# A minibinder interface with ribosomal RNA small subunit methyltransferase G

The starting design is a 70-residue minibinder that sits with its first and third helices against ribosomal RNA small subunit methyltransferase G from an unclassified Helicobacter. All structures and changes in binding described here are computed, not measured.

Target sequence: MKLLSYIKLLLEWNKTHNLSGNLSLDDLKKQVLASIYPRHKLAPFKTCVDIGSGAGLPAVPLAITFPKSKFYLVEPRLKRVSFLNYIKLKLGLDNVSIFQKRIEECEFKDIDLITSRAVGSLELILELSKDIASKDTNYLLYKSKDYEVKDLKASFAIKKCDFTYVYFNKSARRMDV

Starting design: NNASDRAFVRELRKQGADEIRELLATGKPTPEQRATLERQLKILEEDPDISLARTMKIGPRMREVYISVQ

Predicted structure:
Amino acid sequence: MKLLSYIKLLLEWNKTHNLSGNLSLDDLKKQVLASIYPRHKLAPFKTCVDIGSGAGLPAVPLAITFPKSKFYLVEPRLKRVSFLNYIKLKLGLDNVSIFQKRIEECEFKDIDLITSRAVGSLELILELSKDIASKDTNYLLYKSKDYEVKDLKASFAIKKCDFTYVYFNKSARRMDV
Amino acid sequence: NNASDRAFVRELRKQGADEIRELLATGKPTPEQRATLERQLKILEEDPDISLARTMKIGPRMREVYISVQ
Repeated sequence: MKLLSYIKLLLEWNKTHNLSGNLSLDDLKKQVLASIYPRHKLAPFKTCVDIGSGAGLPAVPLAITFPKSKFYLVEPRLKRVSFLNYIKLKLGLDNVSIFQKRIEECEFKDIDLITSRAVGSLELILELSKDIASKDTNYLLYKSKDYEVKDLKASFAIKKCDFTYVYFNKSARRMDV
Repeated sequence: NNASDRAFVRELRKQGADEIRELLATGKPTPEQRATLERQLKILEEDPDISLARTMKIGPRMREVYISVQ
């Protein structure tokens, strides 16, 4: 199962990069389950851009569960990009493309879904992605469990798995003024 | 195949089963889709070996369809 294989590779990577706190196998399993929790609640999408992909959470678990959708993982840091490329090859993720760039340097068009975890405020995410989104673009944001949705007409805002999942269309009212 | 991996698979299946029960409660599935979802609940709860086969659209949402792996 590719999800379990990803967890194993992520565990190995965490040990190699001397991560503090000795993330347990169970902690990584919980993070992968949290990454895919909203998968059944999303509108259909052909393309997804993940902003600040890091070690692949949430984008790699999502790409495993949506093999017919294209996932563009945007991550500026070389060591993280190297790991993401290794994951892509090892798991045979043909639907994943990794870009060593900042999102504002990318030239994507008409992206159906934009995902982000731990990349600044809602306002920053909207500003950084304004040129790749269309009127039909949806956002799925993984916010802190205590996050409060304000001045946004979200399709849902669900508190589960120690996250606040915020799912909204680009045309939803925003606090970008 | 250890106990932790089996627990992960059970949680994954529970997420899927909970969503199926939620969808069935909406009344949005067609009769054919309802029959498919009821078979999916049985597969998710009873079969130790499953694989993602396809997706289907129910209203604005996409739903995974699993098969038994022999």

On binder helix 1, Phe8 rests in a largely hydrophobic target patch that includes Met1, Leu3, Ile7 and Leu33. Binder Gln15 lies against target Tyr37 and hydrogen-bonds to Arg39 and the Leu33 backbone, while binder Glu19 and Glu22 form salt bridges with target Lys41. Helix 3 meets the target from Arg39 to Pro44.

## Charges around target Arg39 and Lys41

Design 1 combines Glu22→Gln and Glu64→Arg, and predicted binding moves downward relative to the start. Binder Glu22 originally pairs with target Lys41, and binder Glu64 with target Arg39 and His40. The variant cannot be placed reliably, so its contacts are unknown. Removing two acids and adding a base beside a positive surface is a plausible cause, though the replacements are not separated.

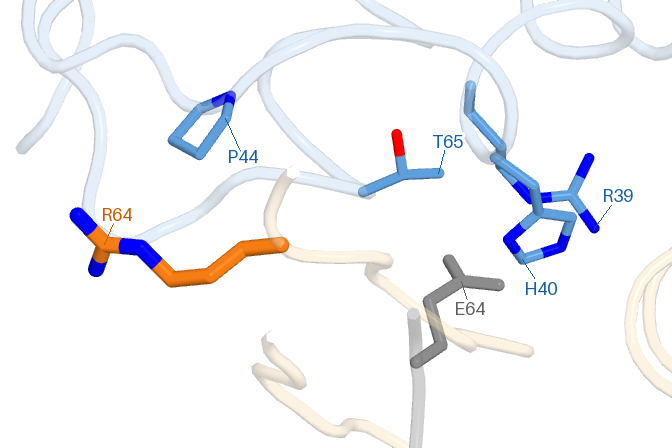
Glu64→Arg is overlaid on the earlier pose near target Arg39, His40, Pro44 and Thr65, with the old side chain gray, the new one orange and target residues blue. Throughout, dashed lines are the polar contacts of just the one model drawn; some don't hold up in repeat predictions, and the text doesn't count them.

In design 2, Arg61→Tyr appears beneficial to predicted binding. On helix 3, Arg61 holds a positive charge against target Lys41, whereas the tyrosine makes no lasting contact, suggesting that the gain comes from relieving repulsion. The pose also shifts: binder Glu19 and Met62 gain contacts with target His40, and binder Arg63 reaches target Phe66, while the salt bridge from binder Asp5 to target Lys29 is among the losses. This design becomes the running best.

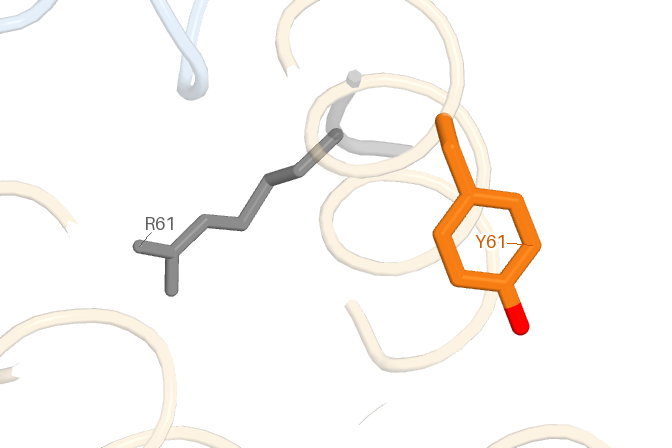
Arg61→Tyr is shown with the old binder overlaid on the new pose and no target residue near enough to draw.

## Helix 3 beside target His40

With Met56→Glu and Arg63→Gly in place, design 3 is predicted to underperform the running best. Binder position 56 loses a glancing contact with target Thr65. Binder Arg63 lies against target His40 and Phe66, but glycine only grazes His40. The pose shifts, removing the hydrogen bond from binder Glu19 to His40 and the contact of binder Tyr66 with target Lys41. These uncompensated losses may explain the decline.

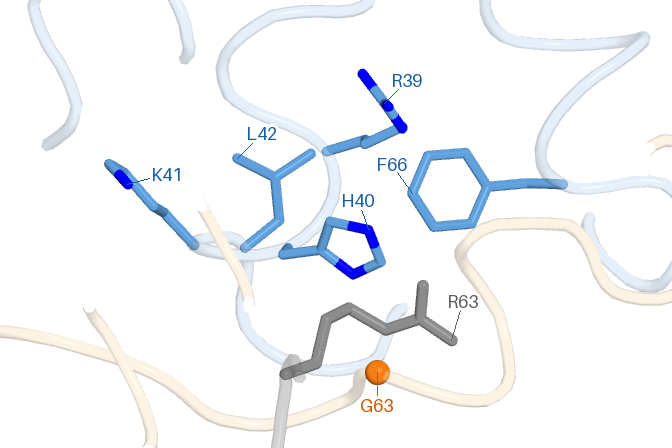
Arg63→Gly is shown with target Arg39, His40, Lys41, Leu42 and Phe66.

Design 4, Pro60→Ala, is a probable wash for modelled binding. Neither residue contacts the target consistently. Alanine generally suits a helix better than proline, but no benefit emerges here, and the loss of contact between binder Arg63 and target Phe66 has no evident cost. The replacement is not retained.

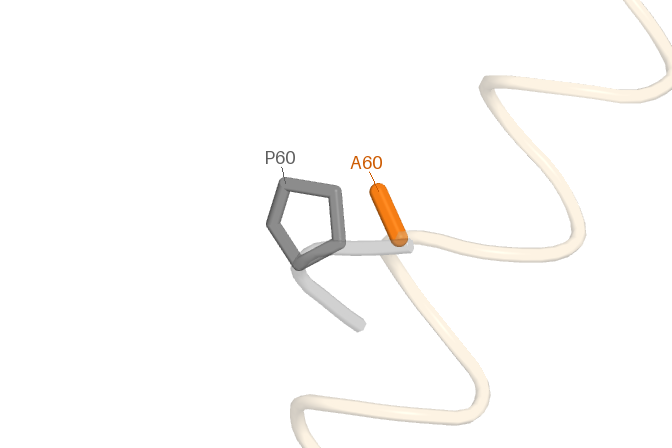
Pro60→Ala is shown with no target residue close enough to draw.

Against the running best, design 5, with Gly59→Lys and Met62→Tyr, likely loses on computed binding. Where binder Gly59 only brushes target His40, lysine lies against His40 and Thr65 and hydrogen-bonds to the Thr65 backbone. Binder Tyr62 keeps the methionine's contact with His40. The added contacts do not explain the decline.

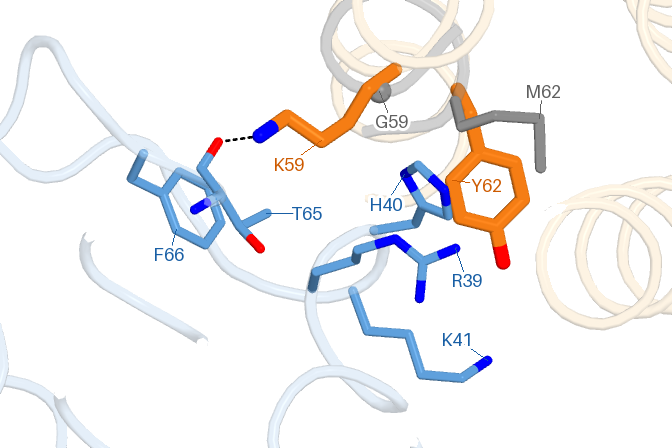
Gly59→Lys and Met62→Tyr are shown with target Arg39, His40, Lys41, Thr65 and Phe66.

Following Met56→Glu and Pro60→Ala in design 6, the target is expected to be bound about as well as by the running best. Only the marginal contact of binder Met56 with target Thr65 disappears, and neither new residue engages the target. The tie points to Arg63→Gly as the likelier liability in the setting of design 3. Design 2 remains the running best.

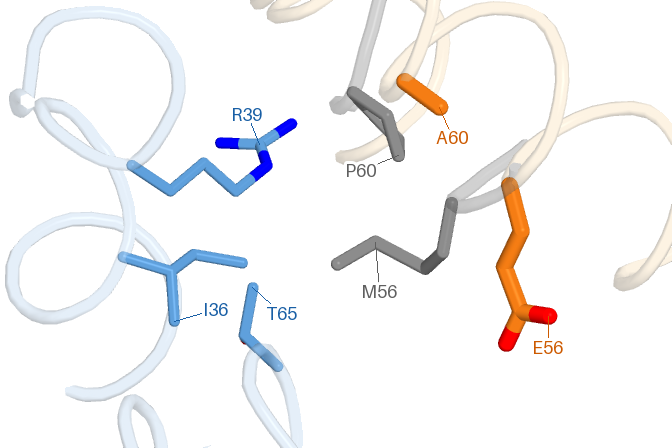
Met56→Glu and Pro60→Ala are shown with target Ile36, Arg39 and Thr65.

## The middle of helix 1

Design 7 carries Gln15→Pro, Gly16→Tyr, Arg63→Ile and Tyr66→Arg, and modelled binding moves sharply downward. No dependable pose results. In the running best, binder Gln15 hydrogen-bonds to target Leu33 and Arg39, binder Arg63 meets target His40 and Phe66, and binder Tyr66 meets target Lys41; Gly16 has no regular partner. Proline could break those bonds and distort helix 1, and Arg66 could repel Lys41, but no single cause is isolated.

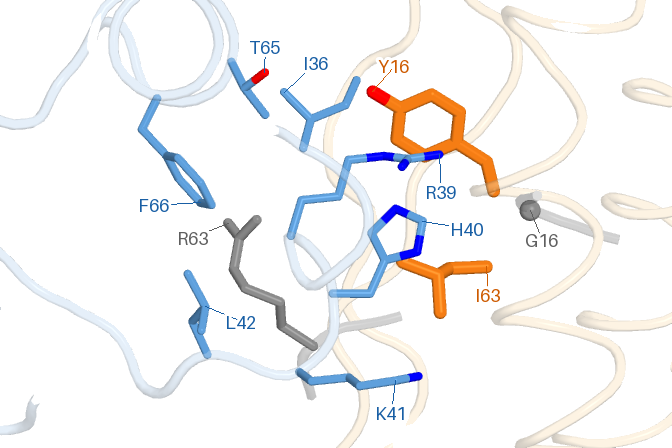
Arg63→Ile and Gly16→Tyr are overlaid on the earlier pose near target Ile36, Arg39, His40, Lys41 and Phe66.

In design 8, the combination of Leu12→Ile, Gly16→Ser, Met56→Glu and Pro60→Ala appears beneficial to computed binding. Binder Leu12 contacts target Leu33, whereas isoleucine lies against Met1 and Ile36 and makes a backbone hydrogen bond to Arg39. The small hydroxyl side chain of binder Ser16 adds hydrogen bonds to target Arg39 and His40. Binder Asp5 regains its bridge to target Lys29, although Glu19 loses its bond to target His40. Because the helix 3 pair ties in design 6, the gain probably involves position 12, position 16 or both. All four replacements carry forward.

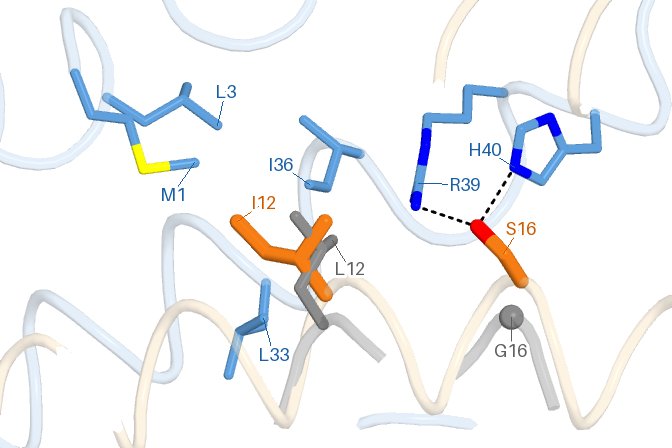
Leu12→Ile and Gly16→Ser are shown with target Met1, Leu3, Leu33, Ile36, Arg39 and His40.

With Asp5→Pro, Gln15→Arg, Gly59→Gln and Tyr66→Trp in place, design 9 is predicted to underperform the running best by a wide margin. Its placement is uncertain. The replacements remove the acid that pairs with target Lys8 and Lys29 and the amide that bonds to target Leu33 and Arg39, while enlarging residues beside target His40 and Lys41. A helical proline and a positive charge near Arg39 are both plausible liabilities.

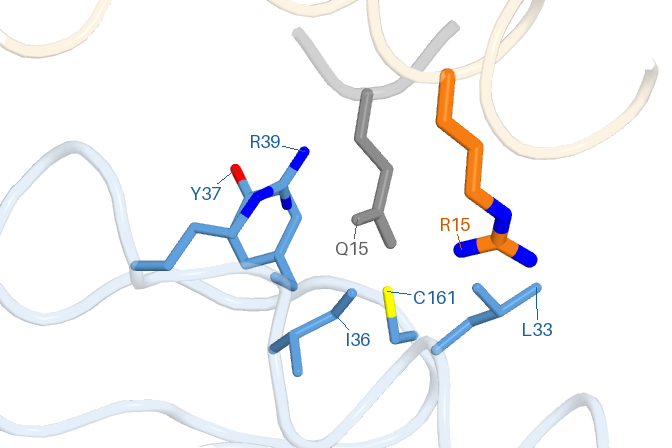
Gln15→Arg is shown with target Leu33, Ile36, Tyr37, Arg39 and Cys161.

Design 10, Gln15→Leu alone, is a probable large impairment to modelled binding. The model finds no reliable pose. Leucine is similar in size to glutamine but cannot reproduce its hydrogen bonds to target Arg39 and the Leu33 backbone. This isolated replacement suggests that the amide anchors helix 1, and its loss may also contribute in designs 7 and 9.

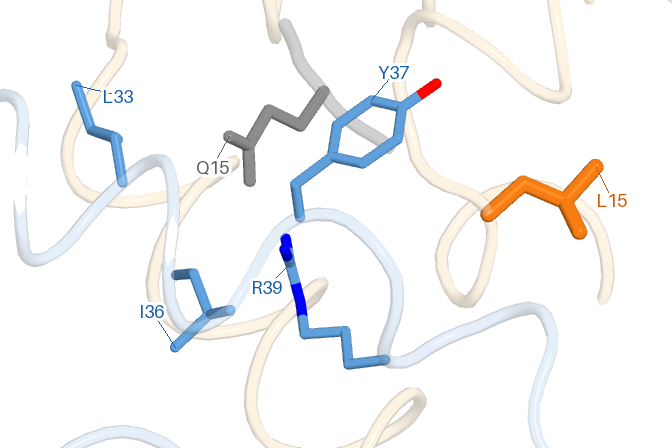
Gln15→Leu is overlaid on the earlier pose beside target Leu33, Ile36, Tyr37 and Arg39.

Against the running best, design 11, with Ile12→Leu, Gln15→Lys, Ser16→Met and Met62→Pro, likely loses heavily on predicted binding. Its contacts cannot be assigned. It reverts position 12, removes the Gln15 and Ser16 side chains that bond to target Arg39, and puts proline where helix 3 meets target His40. Losing Gln15 could be sufficient, so little can be inferred about the rest.

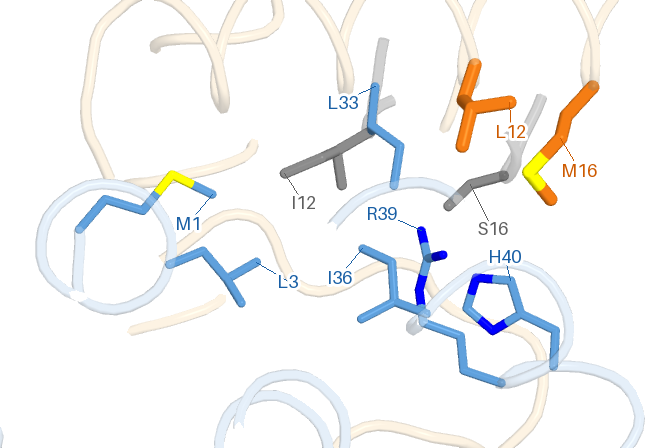
Ile12→Leu and Ser16→Met are overlaid on the earlier pose near target Met1, Leu33, Ile36, Arg39 and His40.

## The target's His40–Lys41 loop and its surroundings

Following Arg63→Gly and Tyr66→Phe in design 12, the target is expected to be bound better than by the running best. Binder Gly63 gives up most of the arginine's contact with target His40. Binder Phe66 keeps the tyrosine's contact with target Lys41 and also reaches strand residues Phe156 and Ile158, a hydrophobic surface that may suit a ring without a hydroxyl.

The pose shifts, bringing binder Glu19 against target Tyr37 and creating salt bridges from binder Glu22 and Glu56 to target Lys160 and Arg39, respectively. Binder Ile12 and Ser16 lose their bonds to Arg39, and Asp5 its bridge to target Lys29. Given design 3, Phe66 is the likelier contributor, but neither replacement is tested alone. Both carry forward.

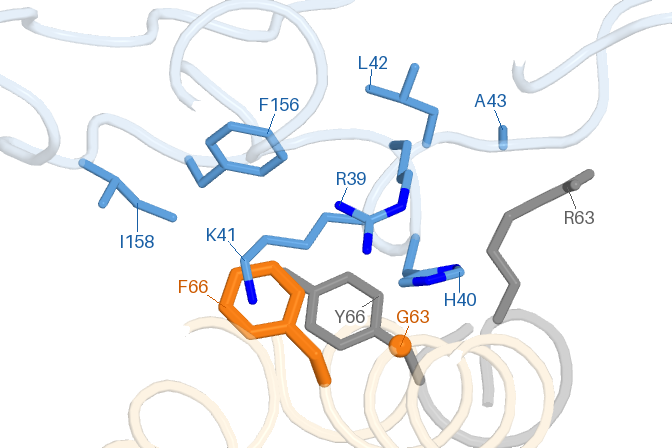
Tyr66→Phe and Arg63→Gly are shown with target Arg39, His40, Lys41, Phe156 and Ile158.

Design 13 introduces Asn1→Val, Glu19→Asp, Glu56→Arg and Gly59→Ser, and computed binding moves steeply downward. The shorter Asp19 keeps the bridge to target Lys41 but lies against His40 instead of Tyr37. Binder Arg56 contacts target Pro67, giving up the glutamate's bonds to Arg39 and His40. Binder Ser59 bonds to His40, and Val1 loses a faint contact with target Lys8. Binder Glu22 and Phe66 separate from target Lys160 and Ile158. These losses seem to outweigh bonds regained by binder Asp5, Ile12 and Ser16.

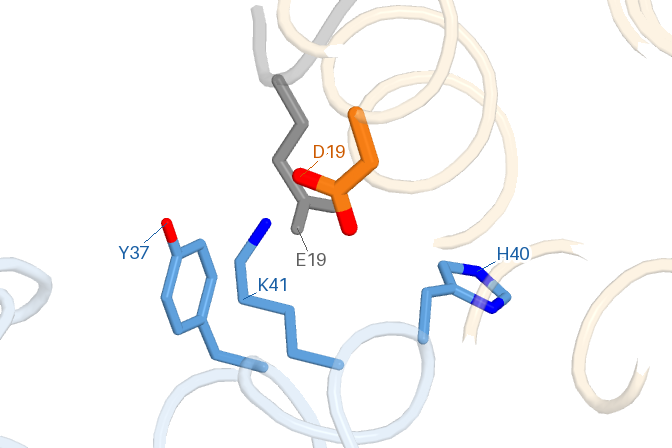
Glu19→Asp is shown with target Tyr37, His40 and Lys41.

In design 14, the set Glu11→Arg, Glu19→Asp, Glu56→Leu and Gln70→Met appears strongly detrimental to predicted binding. Binder Arg11 keeps contact with target Leu33, while Met70 loses a light touch on target Ser155 and Phe156. Positions 19 and 56 change partners as in design 13, and the contacts with target Lys160 and Ile158 again disappear. The shared pattern suggests that Glu19, Glu56 or both support the running best's pose, without distinguishing between them.

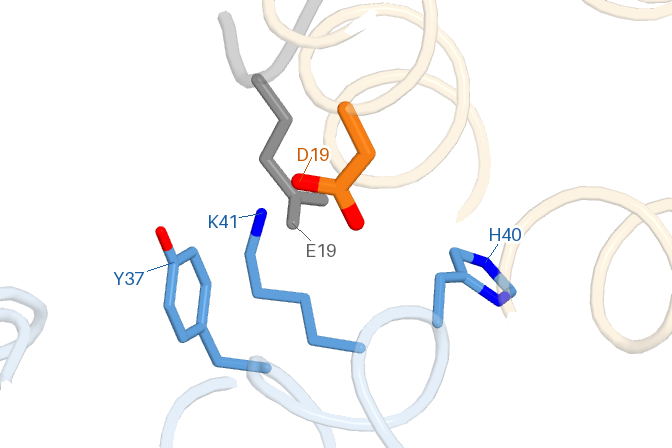
Glu19→Asp is drawn beside target Tyr37, His40 and Lys41.

## The target's N-terminal patch and adjoining surface

With Asp5→Glu, Phe8→Trp, Glu11→Gln and Ile67→Val in place, design 15 appears to match the running best in the model. Binder Trp8 adds target Leu4 and Val32 to its contacts and drops Lys29, while the other replaced positions keep their partners. Binder Val9 loses target Met1, and Gln15 loses its bond to the target Leu33 backbone. Gains from the larger ring may offset these losses. Design 12 remains the running best.

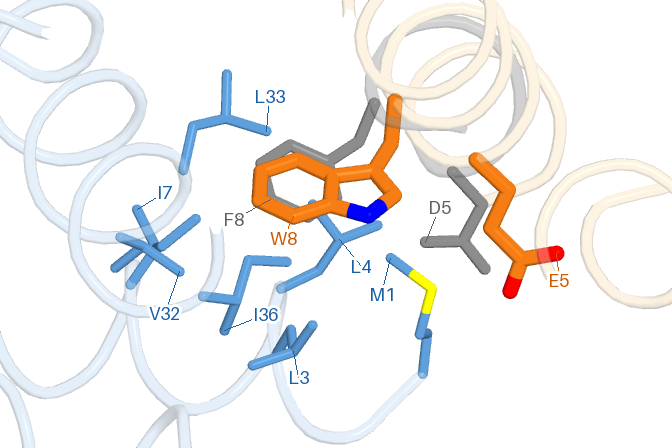
Phe8→Trp and Asp5→Glu are shown with target Met1, Leu3, Leu4, Ile7, Val32 and Leu33.

Design 16, Arg54→Asp, is a probable impairment to computed binding. Neither residue at this helix 3 position has a steady target partner, so contacts do not explain the result. Aspartate's low helix propensity is one possible cause.

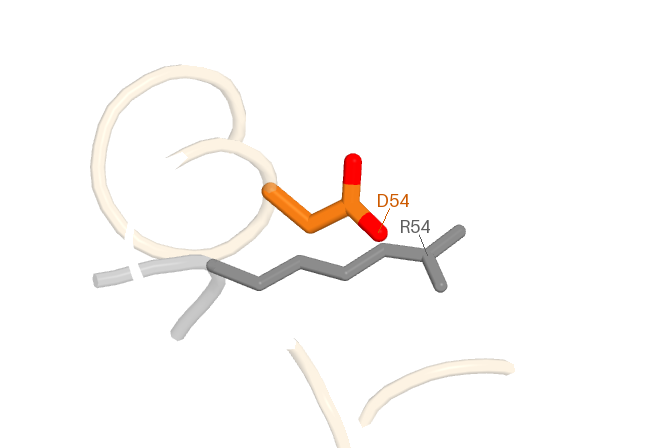
Arg54→Asp is shown with the old binder overlaid on the new pose and no target residue within drawing range.

Against the running best, design 17, with Gln15→Leu and Ala53→Glu, likely loses heavily on modelled binding. It has no trustworthy pose. Binder Ala53 has no stable target contact to lose, whereas leucine again removes the amide that bonds to target Leu33 and Arg39. Design 10 makes position 15 the probable cause.

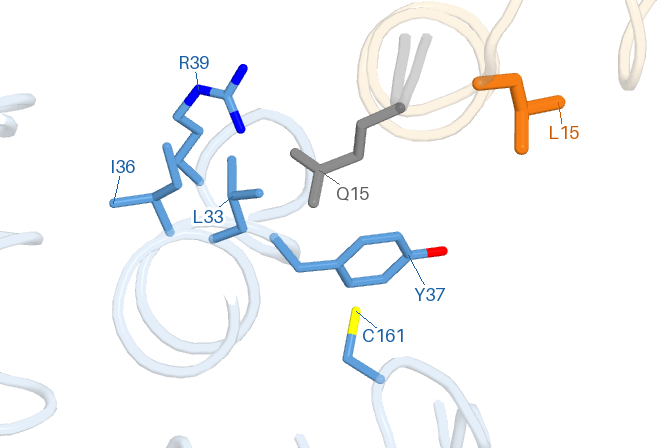
Gln15→Leu is overlaid on the earlier pose near target Leu33, Ile36, Tyr37, Arg39 and Cys161.

Following Gly59→Tyr in design 18, the target is expected to be bound worse than by the running best. Glycine only skims target His40, while tyrosine reaches target Met1, Leu3, Ile64 and Thr65 and makes a backbone hydrogen bond to Arg39. The pose shifts, and binder Ser4 and Asp5 gain polar contacts. However, binder Phe8 and Val9 leave target Met1, and Gln15 loses its bond to target Leu33. The bulky ring plausibly makes its contacts by displacing helix 1.

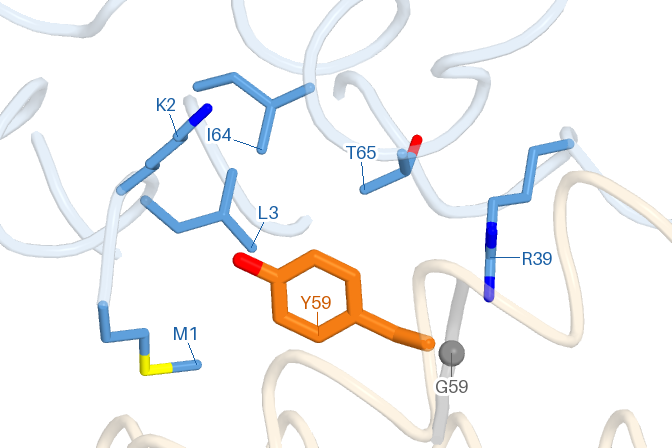
Gly59→Tyr is shown with the old binder overlaid on the new pose, near target Met1, Leu3, Arg39, Ile64 and Thr65.

## The complete interface

Design 12 is the best overall, with a confidently modelled interface and far better predicted binding than the start. It carries Leu12→Ile, Gly16→Ser, Met56→Glu, Pro60→Ala, Arg61→Tyr, Arg63→Gly and Tyr66→Phe.

Final design: NNASDRAFVREIRKQSADEIRELLATGKPTPEQRATLERQLKILEEDPDISLARTEKIGAYMGEVFISVQ

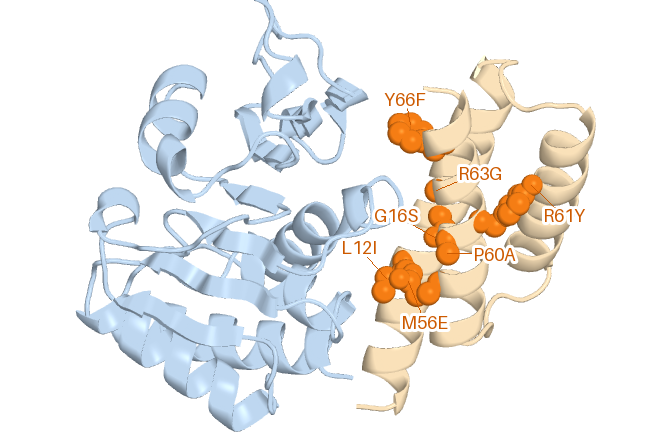
The final complex shows the target in pale blue and the binder in pale orange, with side chains that differ from the start as orange spheres.

On helix 1, the predictions most clearly favor glutamine at position 15, bonded to target Arg39 and the Leu33 backbone. They place an aromatic residue at position 8 in the hydrophobic patch, with binder Val9 and Leu52 against target Met1, and they favor Ile12 and Ser16 as a pair. On helix 3, they favor phenylalanine at position 66 against target Phe156 and Ile158, tested only together with Gly63. In the final pose, binder glutamates at positions 19, 22 and 56 complement target Lys41, Lys160 and Arg39, though the evidence for each comes from combined replacements.

The predictions disfavor replacing Gln15, a positive charge at position 61 beside target Lys41, a bulky residue at position 59, and aspartate at position 54. They favor acids along the target's basic stretch and hydrophobic side chains on the patches to either side, provided that added contacts do not pull helix 1 out of place.